Engineer: The binder covers a mostly helical face of the recombination protein NinG, along with some adjoining loop residues. The binder is a 94-residue minibinder.

Target sequence: MLKRTQRRCKICREKFTPAFENHRWCCPEHGAEFAMQELEKKRDKQAQAKAKKERAAWRKRKAAVKPLRHWEDVTQRVVNDYI

Starting design: HSPEEEEEARELRRREINLIGLVLLQNEIARIILSPRASARILRRARRLNRRVERSAEEILDMPGPSRREFRRYMRRLRRFMRRIRALRRALAS

Folding the sequences together gives this model.
Amino acid sequence: MLKRTQRRCKICREKFTPAFENHRWCCPEHGAEFAMQELEKKRDKQAQAKAKKERAAWRKRKAAVKPLRHWEDVTQRVVNDYI
Amino acid sequence: HSPEEEEEARELRRREINLIGLVLLQNEIARIILSPRASARILRRARRLNRRVERSAEEILDMPGPSRREFRRYMRRLRRFMRRIRALRRALAS
């Protein structure tokens, strides 16, 4: 007689018998809730990855542009010396 | 409230509907796999079908916001999965 492994539902934590390796919910209602949670996690991960790319692009653009303040100071000195 | 925000909300809802539908199909497949009446052949068919459903769910999770065309494509696929589940249930009952 085959031993049946028990698993805890990710939503209610009650024990249930899984039918397949990635079976994480005990009933249809908790399956729907689990699906919503998985989608939310993926969206958060995608948003974090997008924000990371945007910060990296901004850092590259910032590094490529010298501080405008430096150039303004140099220009002012030259003008003052002419007088 | 912008048109872009409204379309983004519709894309999210499409993804939710498709994903929940696939997980509900997995509940039906689970009932077949756990049935004491399931033959070895039925189990192999049910497990194979479940892997296809899981792959479709992963595609939905990884895709950028689905268009109306993509949504309809996944709805057609979900209906095909449902027909195969019904066939397995009939085989189980016979």

How do they meet?

Analyst: The binder's first helix lies across the target's Phe20, Trp25, Pro28, Met36 and Leu39, while its second reaches Phe20, Glu38, Leu39 and Lys42. All structures and binding effects here are computed and would need experiments to confirm them. Each binder mutant is compared with the current lead, initially the starting design.

Engineer: Glutamine 26 to leucine with leucine 61 to glutamine: good idea or bad idea for binding?

Analyst: Bad idea; predicted binding drops sharply. In the current lead, Gln26 rests against the target's Phe20 and Trp25, and Leu61 against its Glu38, Leu39 and Lys42. The mutant has no reliable placement. A polar amide may suit Leu39 poorly, but either replacement could be responsible.

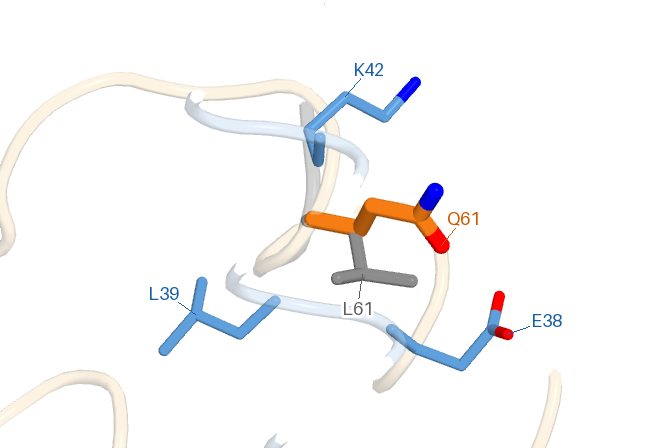
Leucine 61 to glutamine, overlaid on the earlier pose, with the old side chain gray, the new one orange and the target's Glu38, Leu39 and Lys42 blue. The close-ups each come from a single predicted structure, whose polar contacts are dashed; a bond that most other predictions lack is treated as absent in the text.

Engineer: How does leucine 61 to aspartate with aspartate 62 to histidine look?

Analyst: Very poor; modelled binding deteriorates greatly, leaving no dependable pose. The pair puts a negative charge where leucine met the target's Glu38 and Leu39, and removes the acid that paired with its Lys42. Repulsion and lost packing are both plausible causes.

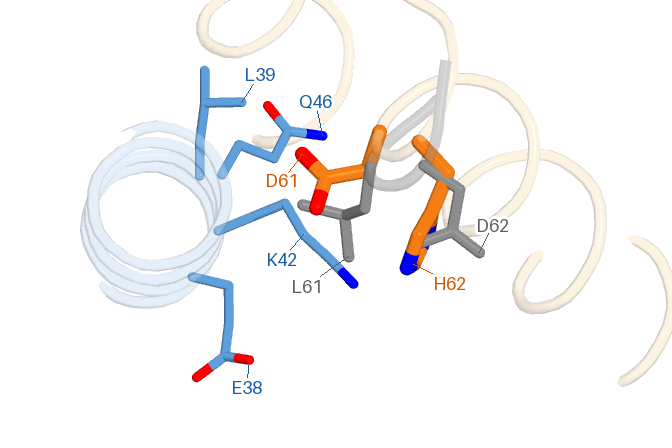
Leucine 61 to aspartate and aspartate 62 to histidine, overlaid on the earlier pose near the target's Glu38, Leu39, Lys42 and Gln46.

Engineer: What's the binding outcome of alanine 57 to isoleucine with tyrosine 74 to asparagine?

Analyst: A predicted improvement, and this becomes the current lead. Neither position, in the second and third helices respectively, steadily touches the target before or after. The pose shifts: the binder's Leu19 gains the target's Leu39 as Glu16 loses it, and Leu61 leaves the target's Lys42. The effect may be indirect; the contacts don't explain it.

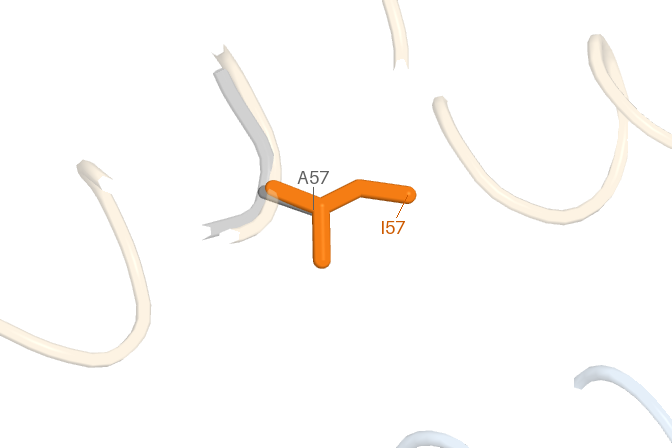
Alanine 57 to isoleucine, with no target residue close enough to draw.

Engineer: Tell me plainly whether valine 23 to isoleucine, arginine 31 to histidine and leucine 61 to isoleucine help or harm.

Analyst: Neither, by the prediction. Ile23 keeps valine's contacts with the target's Trp25 and Gly31 and adds Pro28 and Ala35. Position 61 trades the target's Leu39 for Lys42, and position 31 stays off the interface. As the binder shifts, its Ile20 leaves the target's Ala32 and Met36, and its Asn27 loses a hydrogen bond to Trp25. Gains and losses may cancel.

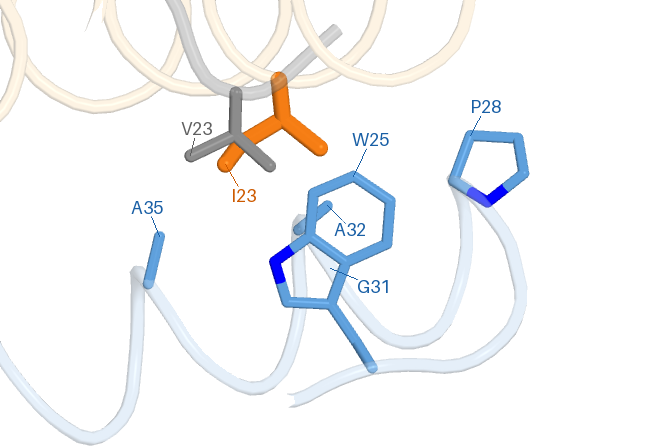
Valine 23 to isoleucine beside the target's Trp25, Pro28, Gly31, Ala32 and Ala35.

Engineer: What do glutamate 16 to glutamine, asparagine 27 to serine and arginine 47 to glutamate do to binding?

Analyst: They strengthen predicted binding, and all three join the current lead. Arg47 had no steady partner, whereas Glu47 forms a salt bridge with the target's Lys3. Gln16 still lies against the target's Met36. The smaller Ser27 sits against its Trp25 and Pro28, without asparagine's hydrogen bond. The pose also moves, bringing the binder's Leu19 onto Met36 and its Ile20 off Ala32. The new charge pair is a plausible contributor, but no replacement is tested alone.

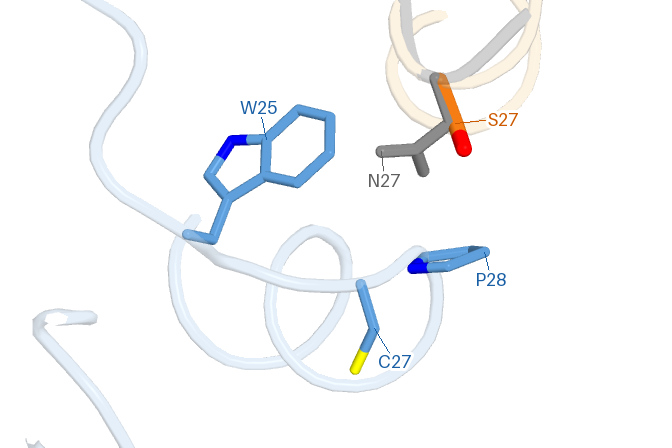
Asparagine 27 to serine beside the target's Trp25, Cys27 and Pro28.

Engineer: Do serine 56 to methionine, glutamate 70 to valine and leucine 78 to isoleucine reduce the binder's hold?

Analyst: No, the computed hold is about the same. These second- and third-helix positions have no lasting target contact in either form, so the added hydrophobic surface presumably has nothing on the target to cover.

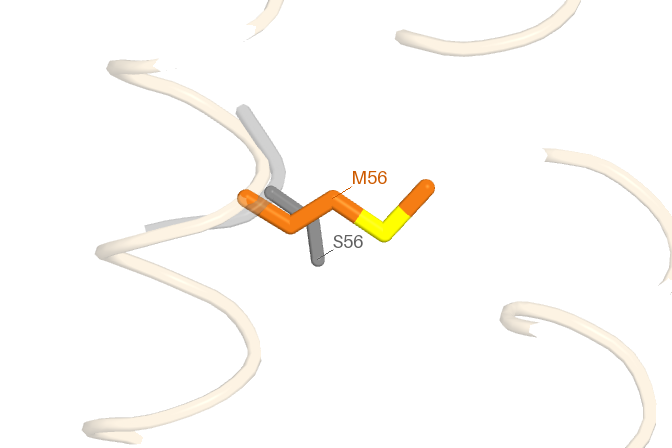
Serine 56 to methionine, with no target residue within drawing range.

Engineer: Leucine 78 to isoleucine with arginine 89 to glutamine: good idea or bad?

Analyst: Neither, really. Predicted binding holds steady. One replacement moves a branch and the other removes a charge, both in the third helix and without engaging the target.

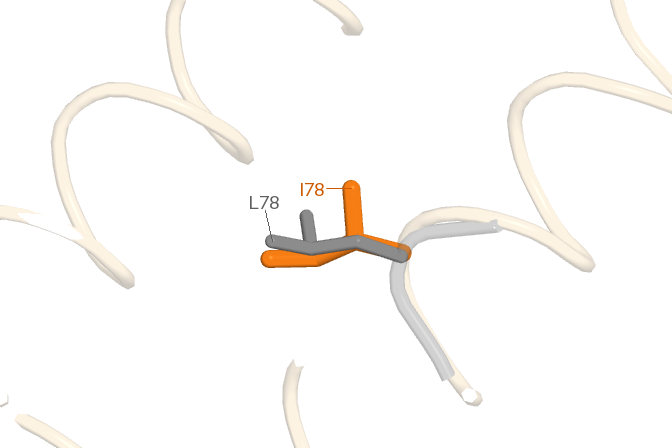
Leucine 78 to isoleucine, with no target residue near enough to show.

Engineer: How does glutamate 54 to glutamine with aspartate 62 to asparagine look?

Analyst: Unremarkable, with modelled binding essentially unchanged. Position 54 loses its hydrogen bond to the target's Asn22, and position 62 exchanges its salt bridge with the target's Lys42 for a hydrogen bond. Neither charge appears essential.

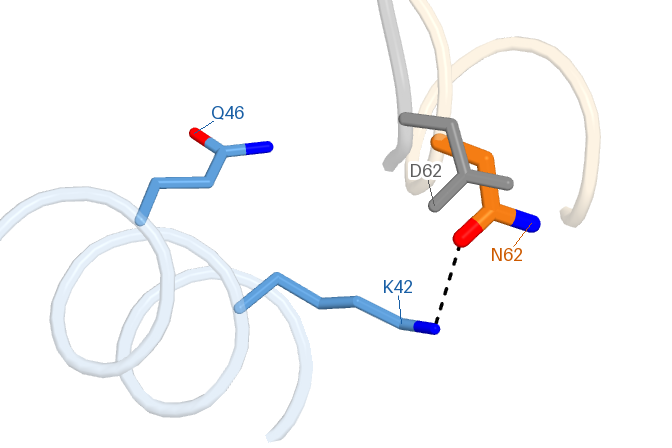
Aspartate 62 to asparagine beside the target's Lys42 and Gln46.

Engineer: What's the outcome of glutamine 26 to glutamate, glutamate 54 to histidine and leucine 61 to tryptophan?

Analyst: No meaningful shift in predicted binding. Glu26, shaped much like glutamine, stays against the target's Phe20 and Trp25, and His54 preserves the hydrogen bond to its Asn22. Trp61 keeps the target's Glu38 and Leu39, adds Ala35 and Lys42, and hydrogen-bonds to the Ala35 backbone. There seems to be room for a large ring, though the combination gains nothing.

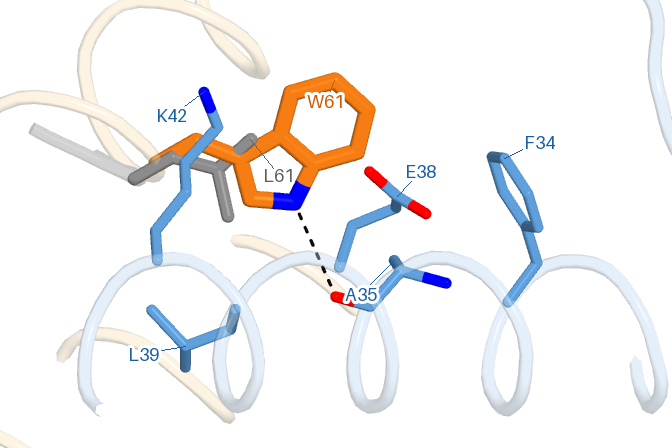
Leucine 61 to tryptophan among the target's Phe34, Ala35, Glu38, Leu39 and Lys42.

Engineer: Do glutamine 26 to asparagine, leucine 34 to alanine and leucine 61 to glycine help or harm?

Analyst: They harm predicted binding badly, and the pose becomes uncertain. All three shorten contacting side chains: Gln26 meets the target's Phe20 and Trp25, Leu34 its Ala19, and Leu61 its Glu38 and Leu39. Lost packing is a likely cause, and glycine may also loosen the second helix.

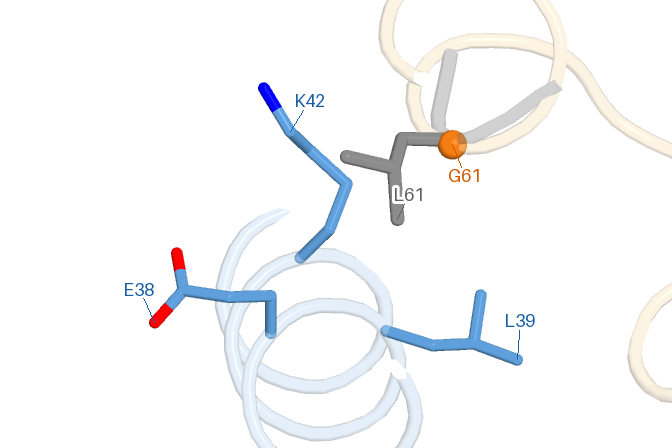
Leucine 61 to glycine, overlaid on the earlier pose by the target's Glu38, Leu39 and Lys42.

Engineer: What do arginine 77 to isoleucine and leucine 78 to isoleucine do?

Analyst: Nothing notable; computed binding stays level. These third-helix neighbours make no steady target contact before or after, which probably explains the tolerance.

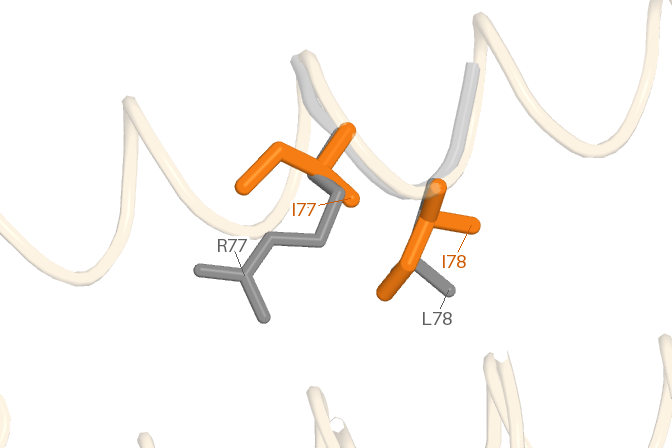
Arginine 77 to isoleucine and leucine 78 to isoleucine, with no target residue in range.

Engineer: Do glutamate 7 to arginine and alanine 40 to proline reduce the hold?

Analyst: No, the predicted hold is much the same. Neither the reversed charge in the first helix nor the proline engages the target, and nor did the originals. Proline often disrupts helices, but may be tolerated this early in the second one.

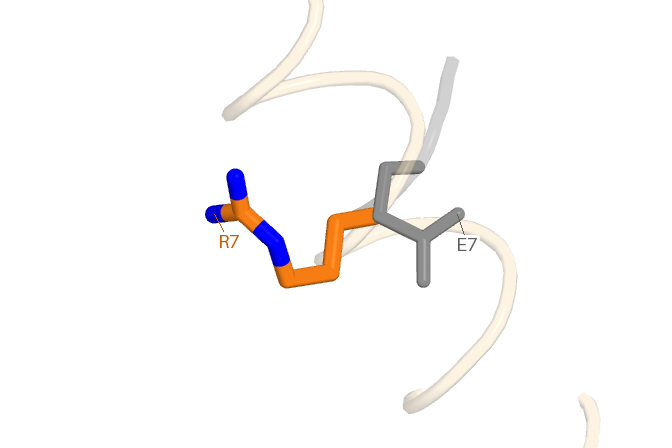
Glutamate 7 to arginine, with no target residue close enough to appear.

Engineer: Glutamine 16 to leucine, leucine 34 to phenylalanine and asparagine 50 to methionine: good idea or bad?

Analyst: Bad idea; expected binding falls steeply, with no trustworthy placement. The originals touch the target's Met36, Ala19 and Phe20, respectively. Greasier side chains might seem to suit those partners, but their shapes may not fit. The culprit can't be singled out.

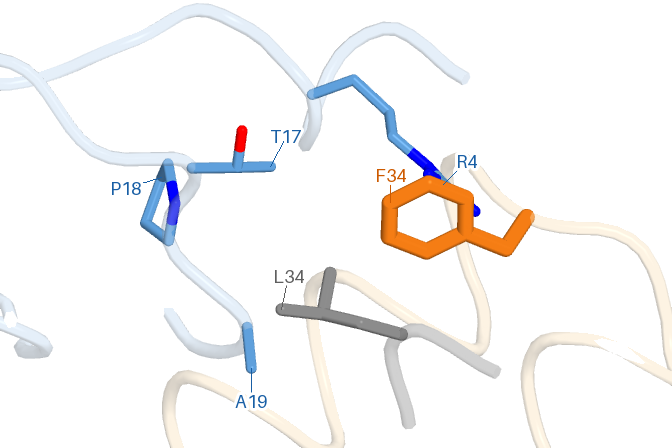
Leucine 34 to phenylalanine, overlaid on the earlier pose near the target's Arg4, Thr17, Pro18 and Ala19.

Engineer: How do isoleucine 20 to arginine, valine 23 to methionine and aspartate 62 to threonine look?

Analyst: Very poor; predicted binding deteriorates markedly. Arg20 meets the target's Ala32 instead of Met36, which the binder's Leu19 also loses. Met23 adds the target's Ala32 and Ala35 to Trp25 and Gly31, while Thr62 has no steady link to its Lys42. Bringing a charge onto a nonpolar patch and uncovering Met36 may outweigh the added packing.

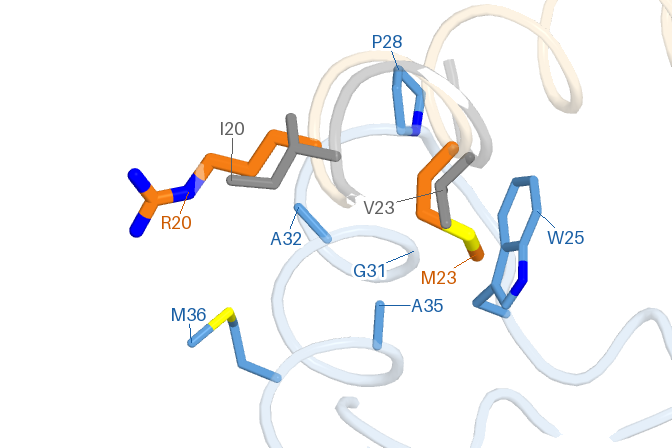
Valine 23 to methionine and isoleucine 20 to arginine by the target's Trp25, Pro28, Gly31, Ala32, Ala35 and Met36.

Engineer: What's the outcome of glutamine 26 to glutamate with asparagine 50 to aspartate?

Analyst: A large predicted reduction, with no convincing pose. Both original amides lie against the target's Phe20, and Gln26 also meets its Trp25. Glu26 is tolerated in the mutant with His54 and Trp61, so suspicion falls on Asp50, or on placing two negative charges beside one aromatic ring.

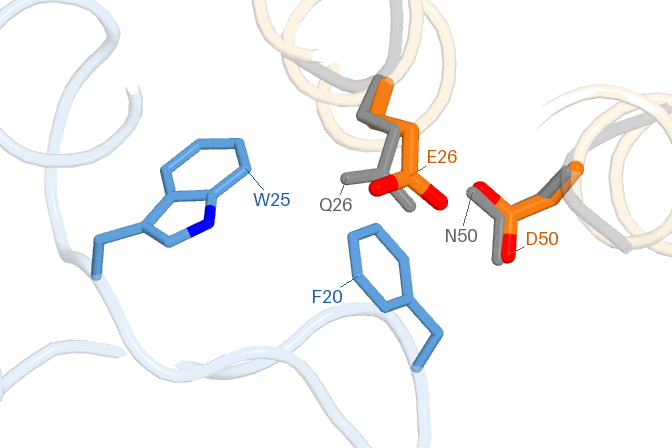
Glutamine 26 to glutamate and asparagine 50 to aspartate, overlaid on the earlier pose by the target's Phe20 and Trp25.

Engineer: Plainly, do leucine 12 to arginine, serine 27 to asparagine and glutamate 47 to arginine help or harm?

Analyst: They do heavy harm to modelled binding. Leu12 lay against the target's Leu39 and Arg43; Arg12 instead pairs with its Glu40 but brings positive charge close to Arg43. Arg47 gives up the bridge to the target's Lys3 and touches Met1, while Asn27 still meets its Trp25 and Pro28. Lost packing and poorer charge matching could both contribute.

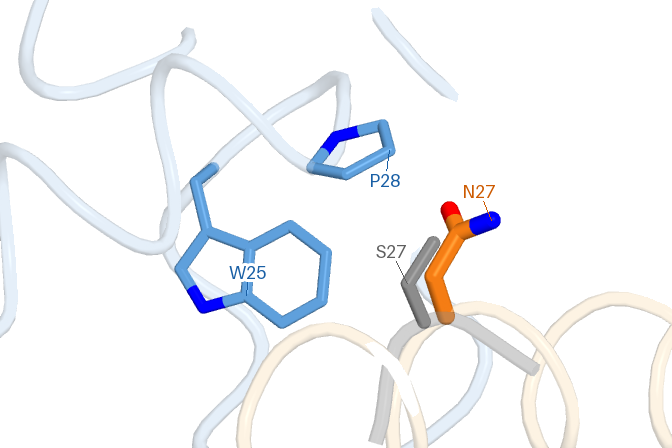
Serine 27 to asparagine beside the target's Trp25 and Pro28.

Engineer: What do asparagine 18 to glutamine, glycine 21 to alanine and glutamate 28 to leucine do?

Analyst: Nothing notable to predicted binding. Although they lie in the first helix, none makes steady target contact in either form. Alanine generally suits a helix better than glycine, but no benefit shows here.

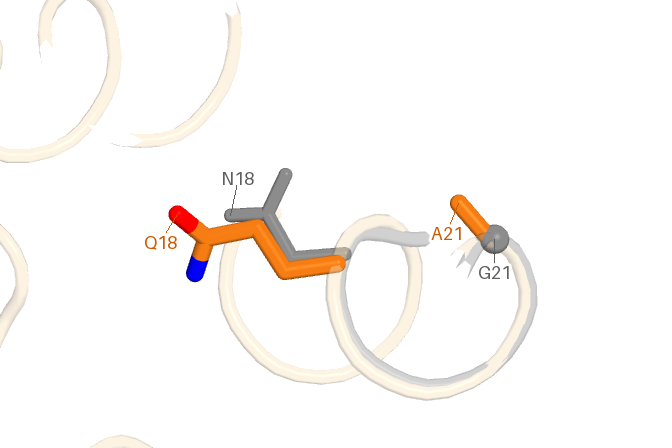
Asparagine 18 to glutamine and glycine 21 to alanine, with no target residue near enough to draw.

Engineer: Which design comes out best overall?

Analyst: The one carrying glutamate 16 to glutamine, asparagine 27 to serine, arginine 47 to glutamate, alanine 57 to isoleucine and tyrosine 74 to asparagine. It is predicted to bind better than the start, with a confidently modelled interface.

Final sequence: HSPEEEEEARELRRRQINLIGLVLLQSEIARIILSPRASARILRRAERLNRRVERSIEEILDMPGPSRREFRRNMRRLRRFMRRIRALRRALAS

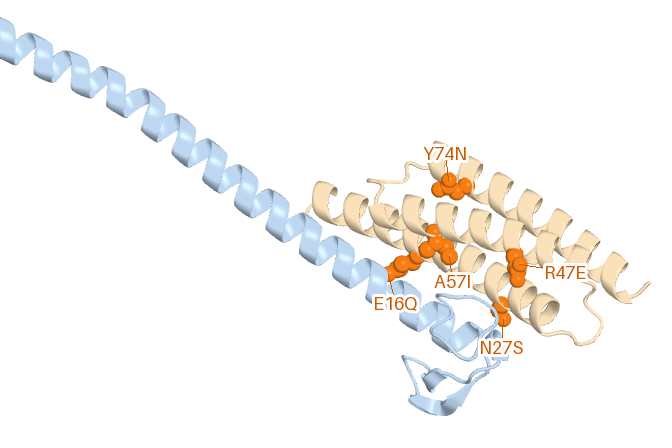
The whole final complex, with the target pale blue, the binder pale orange and side chains that differ from the start as orange spheres.

Engineer: So what does this target want from a binder?

Analyst: The predictions favor nonpolar side chains at binder positions 12, 19, 20 and 23, covering the target's Leu39, Met36, Trp25 and Gly31, with Ile33 and Leu34 over its Ala19. Position 61 appears to need hydrophobic bulk, whether leucine, isoleucine or tryptophan. Around the target's Phe20 and Trp25, they favor a glutamine-sized residue at 26 and asparagine at 50, and the best design has serine at 27. An acid at 47 complements the target's Lys3, while aspartate or asparagine at 62 serves its Lys42.

Since the replacements come in groups, the warnings are inferences. The predictions argue against arginine at 12 or 20, acids at both 26 and 50, a tiny or strongly polar residue at 61, and resizing Leu34. Most replacements away from the interface leave predicted binding unchanged, though the pair at 57 and 74 suggests that such positions can matter indirectly.